# Shaping a minibinder to a tail terminator protein

A protein surface that mixes nonpolar and charged side chains poses a double problem: a partner must exclude water from the first kind while replacing the hydration it strips from the second. The tail terminator of Arsenicibacter rosenii presented such a site, built from strands, loops and helical segments. Here it faced a helical minibinder of 92 residues.

Target sequence: MTPTSIYRDFFRPVAEAVPGVKTVMFGDGSTVDRMTADSRSADMYPCIFSLRPRYRMHDNGAHNYLAFFEAVFYVFVPAPVDDYGAQDAAYDQAEQMALAVLQQFKDGDGEACILETNTIECEPVSMMTVDPLSAYEVKLKLALPVASVFN

Starting binder sequence: GPTPEERAQQERDPEIIERMARLLEEFYRTAGGGPMSDEHFQQALDILEDAIERGNSREVVKLILNYAVAKIGDQDEEKARRLNEEFTARLN

Modelled complex:
């Protein structure tokens, strides 16, 4: 068991519960490139995609390990390249879904975490790939207990 | 909004977590890399006492404590140690 797997096990059910989501994925930047290059079927979108996080560990000397994650996730929503109204609606949907994830980290049910809300950065992005996607990128800082990694 | 019964069954206490996070943000902003003031330290103690009095689970209180100890310890190892010692025995 690793801090990254603890993060994934924490993130996945939150993201899967977001209304409208079709797929939740984890990976790195090369995963995103392959995903968009392969012209996947529309059945995978909307997609919530989390990058592998970086983290630092803190041990207060009593086996109460805490990991401070710096995480990035995306919400991808398809929209035609020549339809600006659909693109605006897709950005609105991606933003709404991103905020639903953040709301669950802030005050949802489930295992406790600490979301550093004043460090959240949200940014619209477009994918310059075969799949025409409107997206939001979310950067956040999240603290989770990880005591089980050093048993 | 959630009923009192629903709030009592929440595994987290977002209000208390946010209070601690805001206190620590204020500490970093005002201390300029220096030690934590006695006033801010007392507020951290009070927030942890309130977390216990509000009926939070041991795991939630330990999370808030460990978060505070880590953040305070970056700039004031003595106050972080005192905070940790104050609550560790009560949470075991």
């Amino acid at each position: 068991m690793t801090p990254t797997s603890i993060y994934r096990d924490f993130f996945r059910p939150v993201a899967e519960a977001v209304p409208g989501v079709k797929t939740v994925m984890f990976g790195d930047g090369s995963t995103v490139d392959r995903m968009t290059a392969d012209s996947r079927s529309a059945d995978m979108y909307p997609c919530i995609f989390s990058l592998r996080p970086r983290y630092r560990m803190h041990d207060n000397g009593a086996h109460n390990y805490l990991a401070f994650f710096e995480a990035v996730f995306y919400v991808f929503v398809p929209a035609p390249v020549d339809d600006y109204g659909a693109q605006d609606a897709a950005y609105d949907q991606a933003e709404q879904m991103a905020l639903a994830v953040l709301q669950q980290f802030k005050d949802g049910d489930g295992e406790a975490c600490i979301l550093e809300t004043n460090t959240i950065e949200c940014e619209p992005v477009s994918m310059m790939t075969v799949d025409p996607l409107s997206a939001y990128e979310v950067k956040l800082k999240l603290a989770l207990p990880v005591a089980s990694v050093f048993n | 909004g959630p009923t009192p019964e629903e709030r009592a069954q929440q595994e987290r206490d977002p209000e208390i977590i946010e209070r601690m996070a805001r206190l620590l943000e204020e500490f970093y902003r005002t201390a300029g890399g220096g030690p934590m003031s006695d006033e801010h330290f007392q507020q951290a103690l009070d927030i942890l006492e309130d977390a216990i009095e509000r009926g939070n689970s041991r795991e939630v209180v330990k999370l808030i404590l460990n978060y505070a100890v880590a953040k305070i310890g970056d700039q004031d190892e003595e106050k972080a140690r005192r905070l940790n010692e104050e609550f560790t025995a009560r949470l075991n």

All structures and changes in binding came from prediction, and none was measured. Each mutant was made from, and compared with, the parent sequence, meaning the best design up to that point. Edited positions always belong to the binder.

## Helix 3 and its flanking helices

The first mutant combined P to I at position 14, L to Q at 63, D to N at 74 and N to L at 84. It was predicted to be a far weaker binder than the parent sequence. No reliable complex emerged. Binder L63 had rested against target A112, C113, I114 and P145, a largely nonpolar patch that would probably repay little of the cost of dehydrating glutamine. The other edits altered contacts with target D107, R56 and N60, however, so no single edit could be blamed.

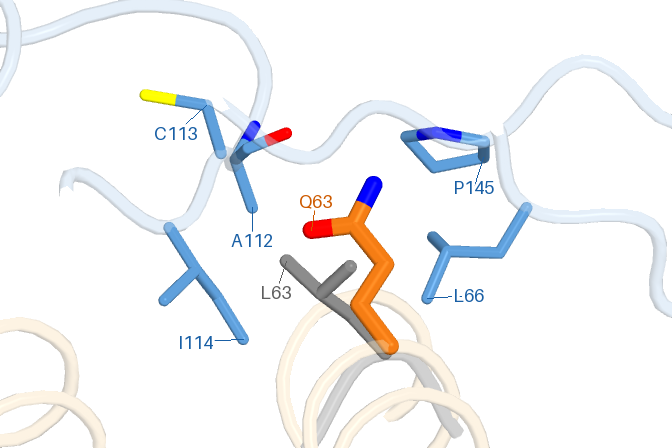
L to Q at position 63, laid onto the parent's pose near target L66, A112, C113, I114 and P145, with the old side chain gray, the new one orange and target residues blue. These views use one predicted model apiece and draw its polar contacts as dashes; only those that persist from model to model count as bonds in the text.

The predicted outcome of I to L at position 17, E to D at 18, Y to K at 67 and N to H at 84 was a large loss of binding. This mutant also lacked a dependable placement. Binder Y67 had lain against target L66, F68, I114, E116 and A143 while hydrogen bonding to E116. Lysine could in principle pair with that glutamate, but probably could not replace the ring's broad surface.

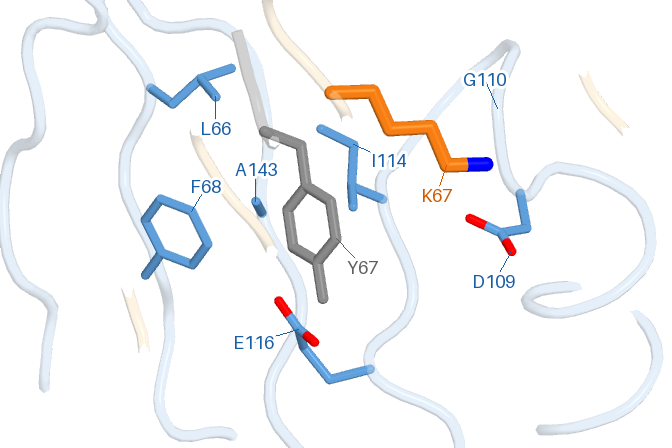
Y to K at position 67, with target L66, F68, I114, E116 and A143.

With L to Y at position 63 and Y to W at 67, the binder was expected to grip the target far more loosely than the parent sequence did. Both edits enlarged side chains that already met target I114. Crowding was a plausible cause, though the bound arrangement was too uncertain to show it.

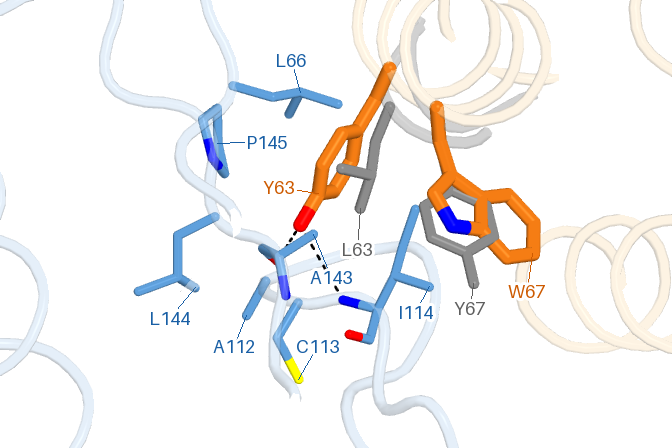
L to Y at position 63 and Y to W at 67, with target L66, A112, C113, I114, A143 and P145.

A mutant carrying Q to Y at position 10, K to Q at 62 and N to Y at 66 was modelled as a much weaker binder. Of the replaced binder residues, only N66 had made a definite contact, a hydrogen bond to target N60. A ring may have been awkward there, but without a trustworthy complex this remained conjecture.

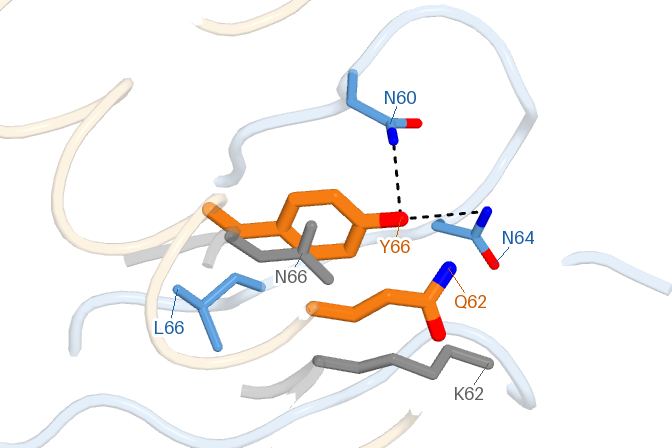
N to Y at position 66 and K to Q at 62, with target N60, N64 and L66.

## Helix 1 and the target's acidic loop

The computed outcome of E to K at position 11 and I to V at 17 was no real change in binding. Binder K11 gave up the hydrogen bond that glutamate had made to the backbone of target E111, while binder V17 still reached target I114. That bond appeared dispensable, and the smaller hydrophobic group adequate. The starting design remained the parent sequence.

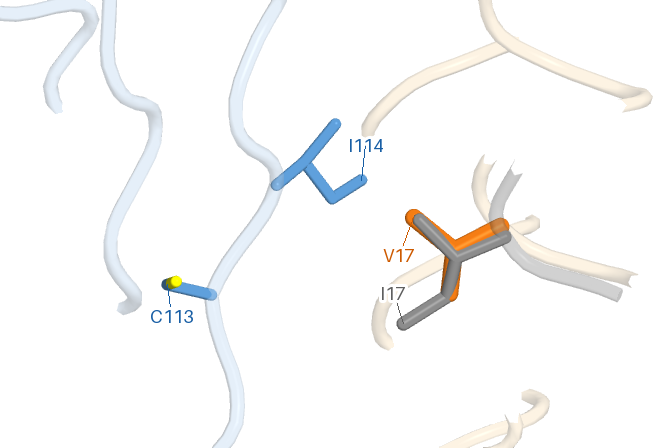
I to V at position 17, with target C113 and I114.

Once P to R at position 14 and A to P at 89 were made, the binder was predicted to grip more tightly, and both edits were kept. Binder P14 had simply leaned on target D107. Arginine preserved that contact, hydrogen bonded to the backbone of target D107 and G108, and formed a salt bridge with target D109, although binder R12 lost its own bonds to the target backbone. Position 89 made no lasting contact, so a cation meeting an acidic loop was the likelier explanation.

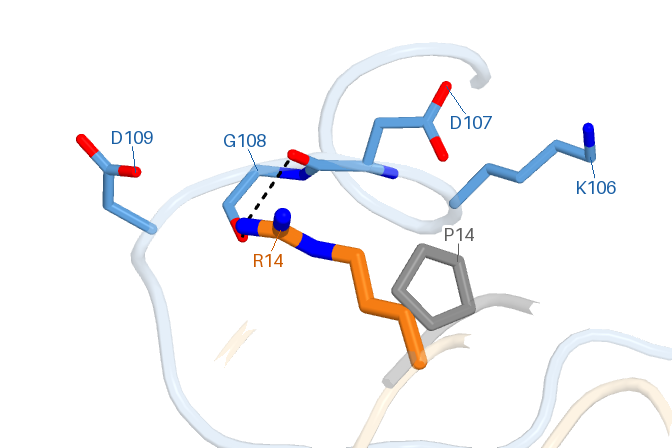
P to R at position 14, with target K106, D107, G108 and D109.

## The loop around target N60

As a variant of this new parent sequence, the mutant with N to E at position 66 and T to N at 88 was a weaker binder in the prediction. Binder N66 had nestled against target N60 and L66, hydrogen bonding to N60 and the backbone of target N64. Glutamate bonded to target H58 and N60 but brought its charge close to target D59, and repulsion may have outweighed the new bonds. Binder position 88 also lost its hydrogen bond to target N60.

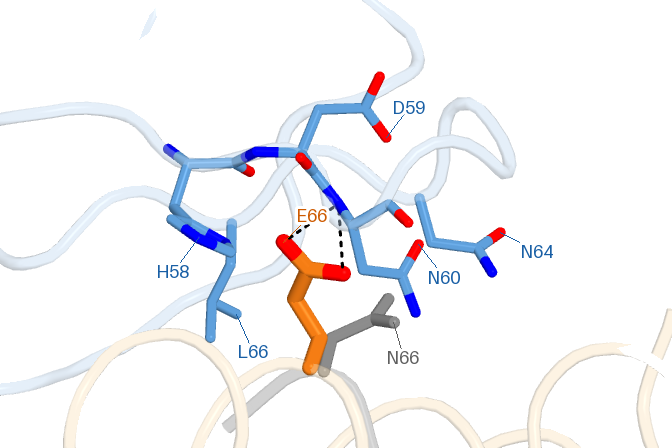
N to E at position 66, with target H58, D59, N60, N64 and L66.

The modelled result of N to Q at position 66 and N to S at 92 was a loss of binding. The longer amide touched target N64 and L66 without making asparagine's hydrogen bonds, perhaps leaving a polar group poorly compensated. Position 92 had no persistent contact in either form.

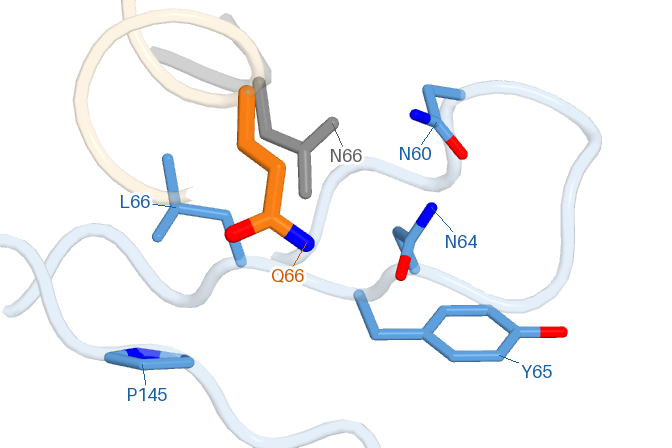
N to Q at position 66, with target N60, N64, Y65, L66 and P145.

After N to Y at position 66 and D to Q at 74, the binder was expected to hold the target more loosely. Tyrosine lay against target N60 and N64 and hydrogen bonded to the latter, but no longer met target L66. Neutralizing binder D74 removed its salt bridge with target R56. Either change could have been costly.

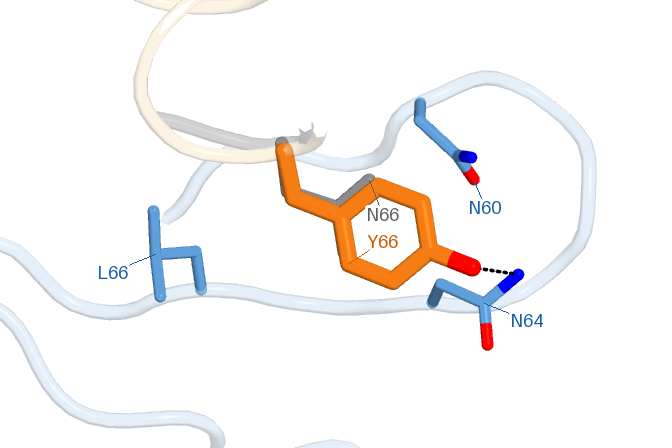
N to Y at position 66, with target N60, N64 and L66.

The mutant with N to D at both positions 66 and 84 was computed to be a weaker binder. Binder D66 retained only a hydrogen bond to target N60, while binder D84 lost the bond to that residue's backbone. Aspartate resembles asparagine in shape, but its side chain is charged and cannot donate hydrogen bonds, which probably suited this loop poorly.

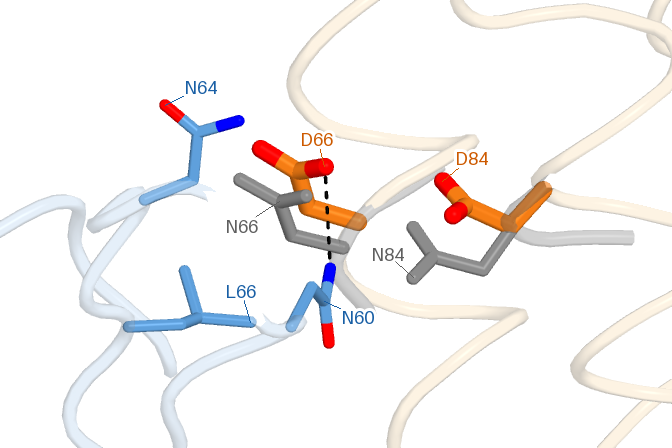
N to D at positions 66 and 84, with target N60, N64 and L66.

The predicted outcome of Q to R at position 10, A to L at 21, N to A at 66 and T to N at 88 was a gain in binding, and all four were carried forward. Binder R10 formed a salt bridge and a backbone hydrogen bond with target D109, and binder L21 settled against target I114, which alanine had only grazed. Binder A66 surrendered its polar contacts but still touched target L66, while position 88 switched its hydrogen bond from target N60 to N64. Asparagine at 66 was thus replaceable, though the gain may have arisen on helix 1.

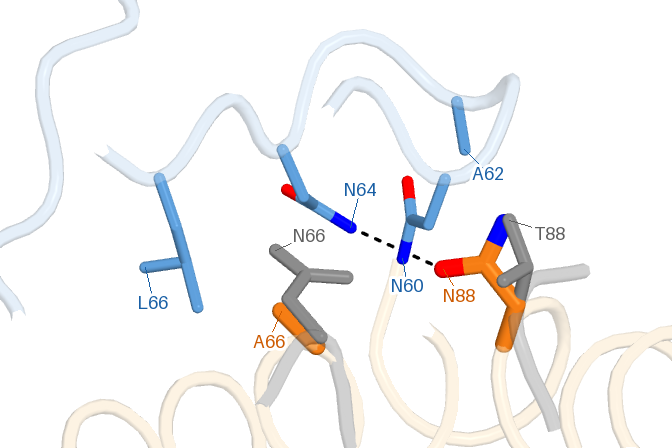
N to A at position 66 and T to N at 88, with target N60, A62, N64 and L66.

## Polar contacts across the interface

With Q to A at position 9, E to D at 18 and V to S at 69, the binder was predicted to grip more tightly, and this mutant became the parent sequence. The contacts did not readily explain why. Position 9 had no stable partner, binder D18 lost the salt bridge to target K106, and binder S69, like valine, only brushed target H58 and N60. Elsewhere, binder A66 and N88 gained contacts with target N60.

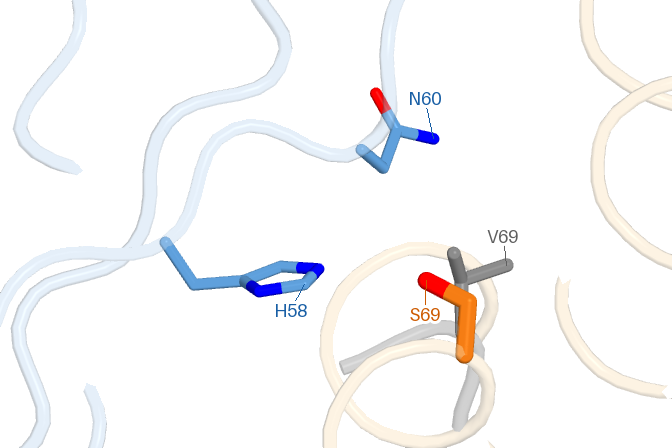
V to S at position 69, with target H58 and N60.

The mutant bearing R to Y at position 14, I to L at 17 and Y to F at 67 was modelled as a weaker binder. Binder F67 preserved the ring's packing but lacked the hydroxyl that had bonded to target E116. Position 14 exchanged a salt bridge, by then with target D107, for a hydrogen bond to target K106. Since binder L17 still met target I114, the lost polar interactions seemed the likelier cause.

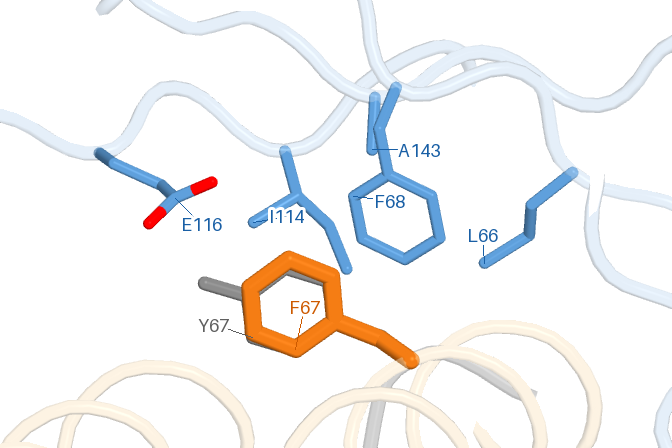
Y to F at position 67, with target L66, F68, I114, E116 and A143.

The expected outcome of R to D at position 14 and K to L at 71 was a loss of binding. Binder D14 set a negative charge beside target D107, and binder L71 stayed against target F68 but forfeited the salt bridge to target E116. A renewed pairing of binder D18 with target K106 apparently did not compensate.

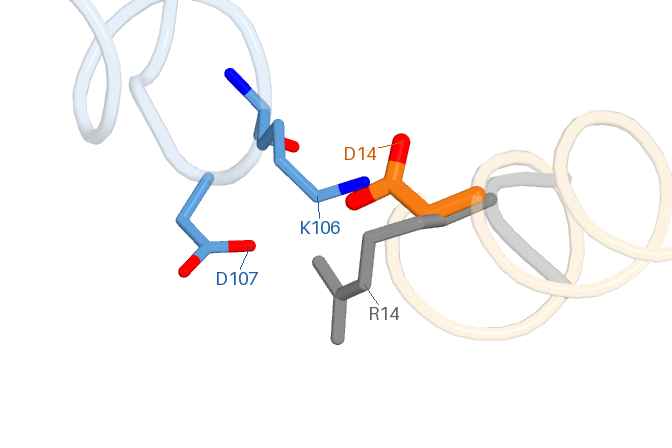
R to D at position 14, with target K106 and D107.

Once E to D at position 25 and N to F at 84 were made, the computed grip was looser than that of the parent sequence. The shorter acid lost its hydrogen bond to target N118. Phenylalanine covered target N60 and A62 but could not reproduce asparagine's hydrogen bonds to N60, and binder N88 lost its bond there too. Nonpolar contact seemed a poor substitute at this loop.

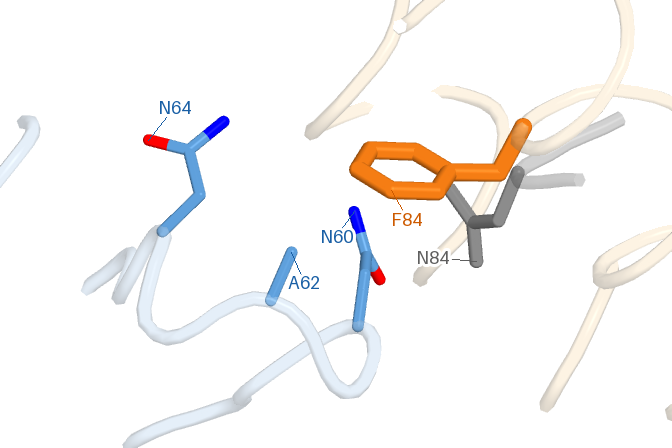
N to F at position 84, with target N60, A62 and N64.

## The surface around target F68 and I114

The mutant with K to H at position 71 and N to S at 84 was predicted to be a weaker binder. Histidine kept contact with target F68 and relieved the like-charge approach to target R56 but, as with leucine, the salt bridge to target E116 disappeared. Serine scarcely reached target N60, probably being too short to stand in for the amide.

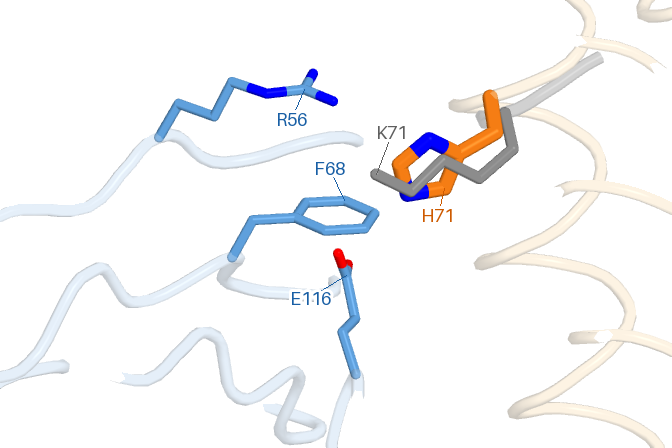
K to H at position 71, with target R56, F68 and E116.

The modelled outcome of L to M at position 63 and I to V at 64 was a gain in binding, and both edits were retained. Methionine remained against target A112, C113 and I114, and reached target P145 in place of L66. Its flexible, nonpolar chain may have fitted where polar glutamine and bulky tyrosine had not. Binder V64 only skimmed target I114, but its contribution could not be separated.

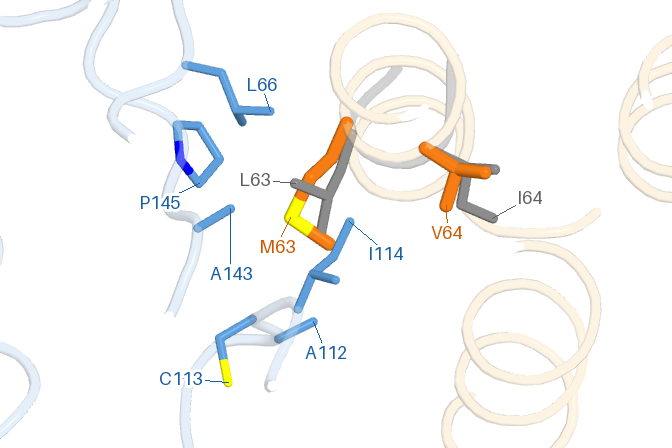
L to M at position 63 and I to V at 64, with target L66, A112, C113, I114, A143 and P145.

## The interface as a whole

This last mutant was the best design, with a confidently modelled interface and predicted binding far better than at the start.

Final binder sequence: GPTPEERAARERDREIIDRMLRLLEEFYRTAGGGPMSDEHFQQALDILEDAIERGNSREVVKMVLAYASAKIGDQDEEKARRLNEEFNPRLN

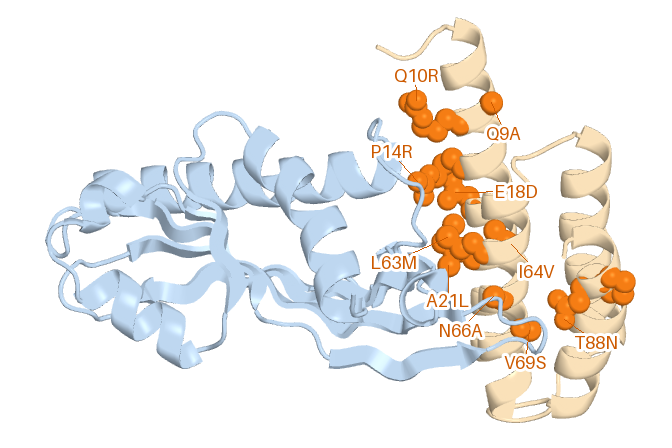
The final complex, with the target pale blue, the binder pale orange and side chains that differ from the start as orange spheres.

The predictions favored a nonpolar core on the binder: methionine at 63 and aliphatic residues at 17 and 21 around target I114, alanine at 66 and 70 against the strands, and tyrosine at 67, both packing and bonding to target E116. Around it they favored complementary charges, with arginines at 10 and 14 facing the acidic loop, lysine at 71 paired with target E116 and aspartate at 74 with target R56. Hydrogen bonds completed the rim, from asparagines at 84 and 88 to target N60 and from glutamate at 25 to target N118. In the final model, binder S69 also bonded to target H58, and binder R14 and D18 both engaged target K106.

Because edits always came in groups, these preferences remained inferences. With that caution, the predictions disfavored polar or aromatic residues at binder position 63, replacements for tyrosine at 67 or asparagine at 84, acidic or larger side chains at 66, an acid at 14, and removal of the charges at 71 and 74.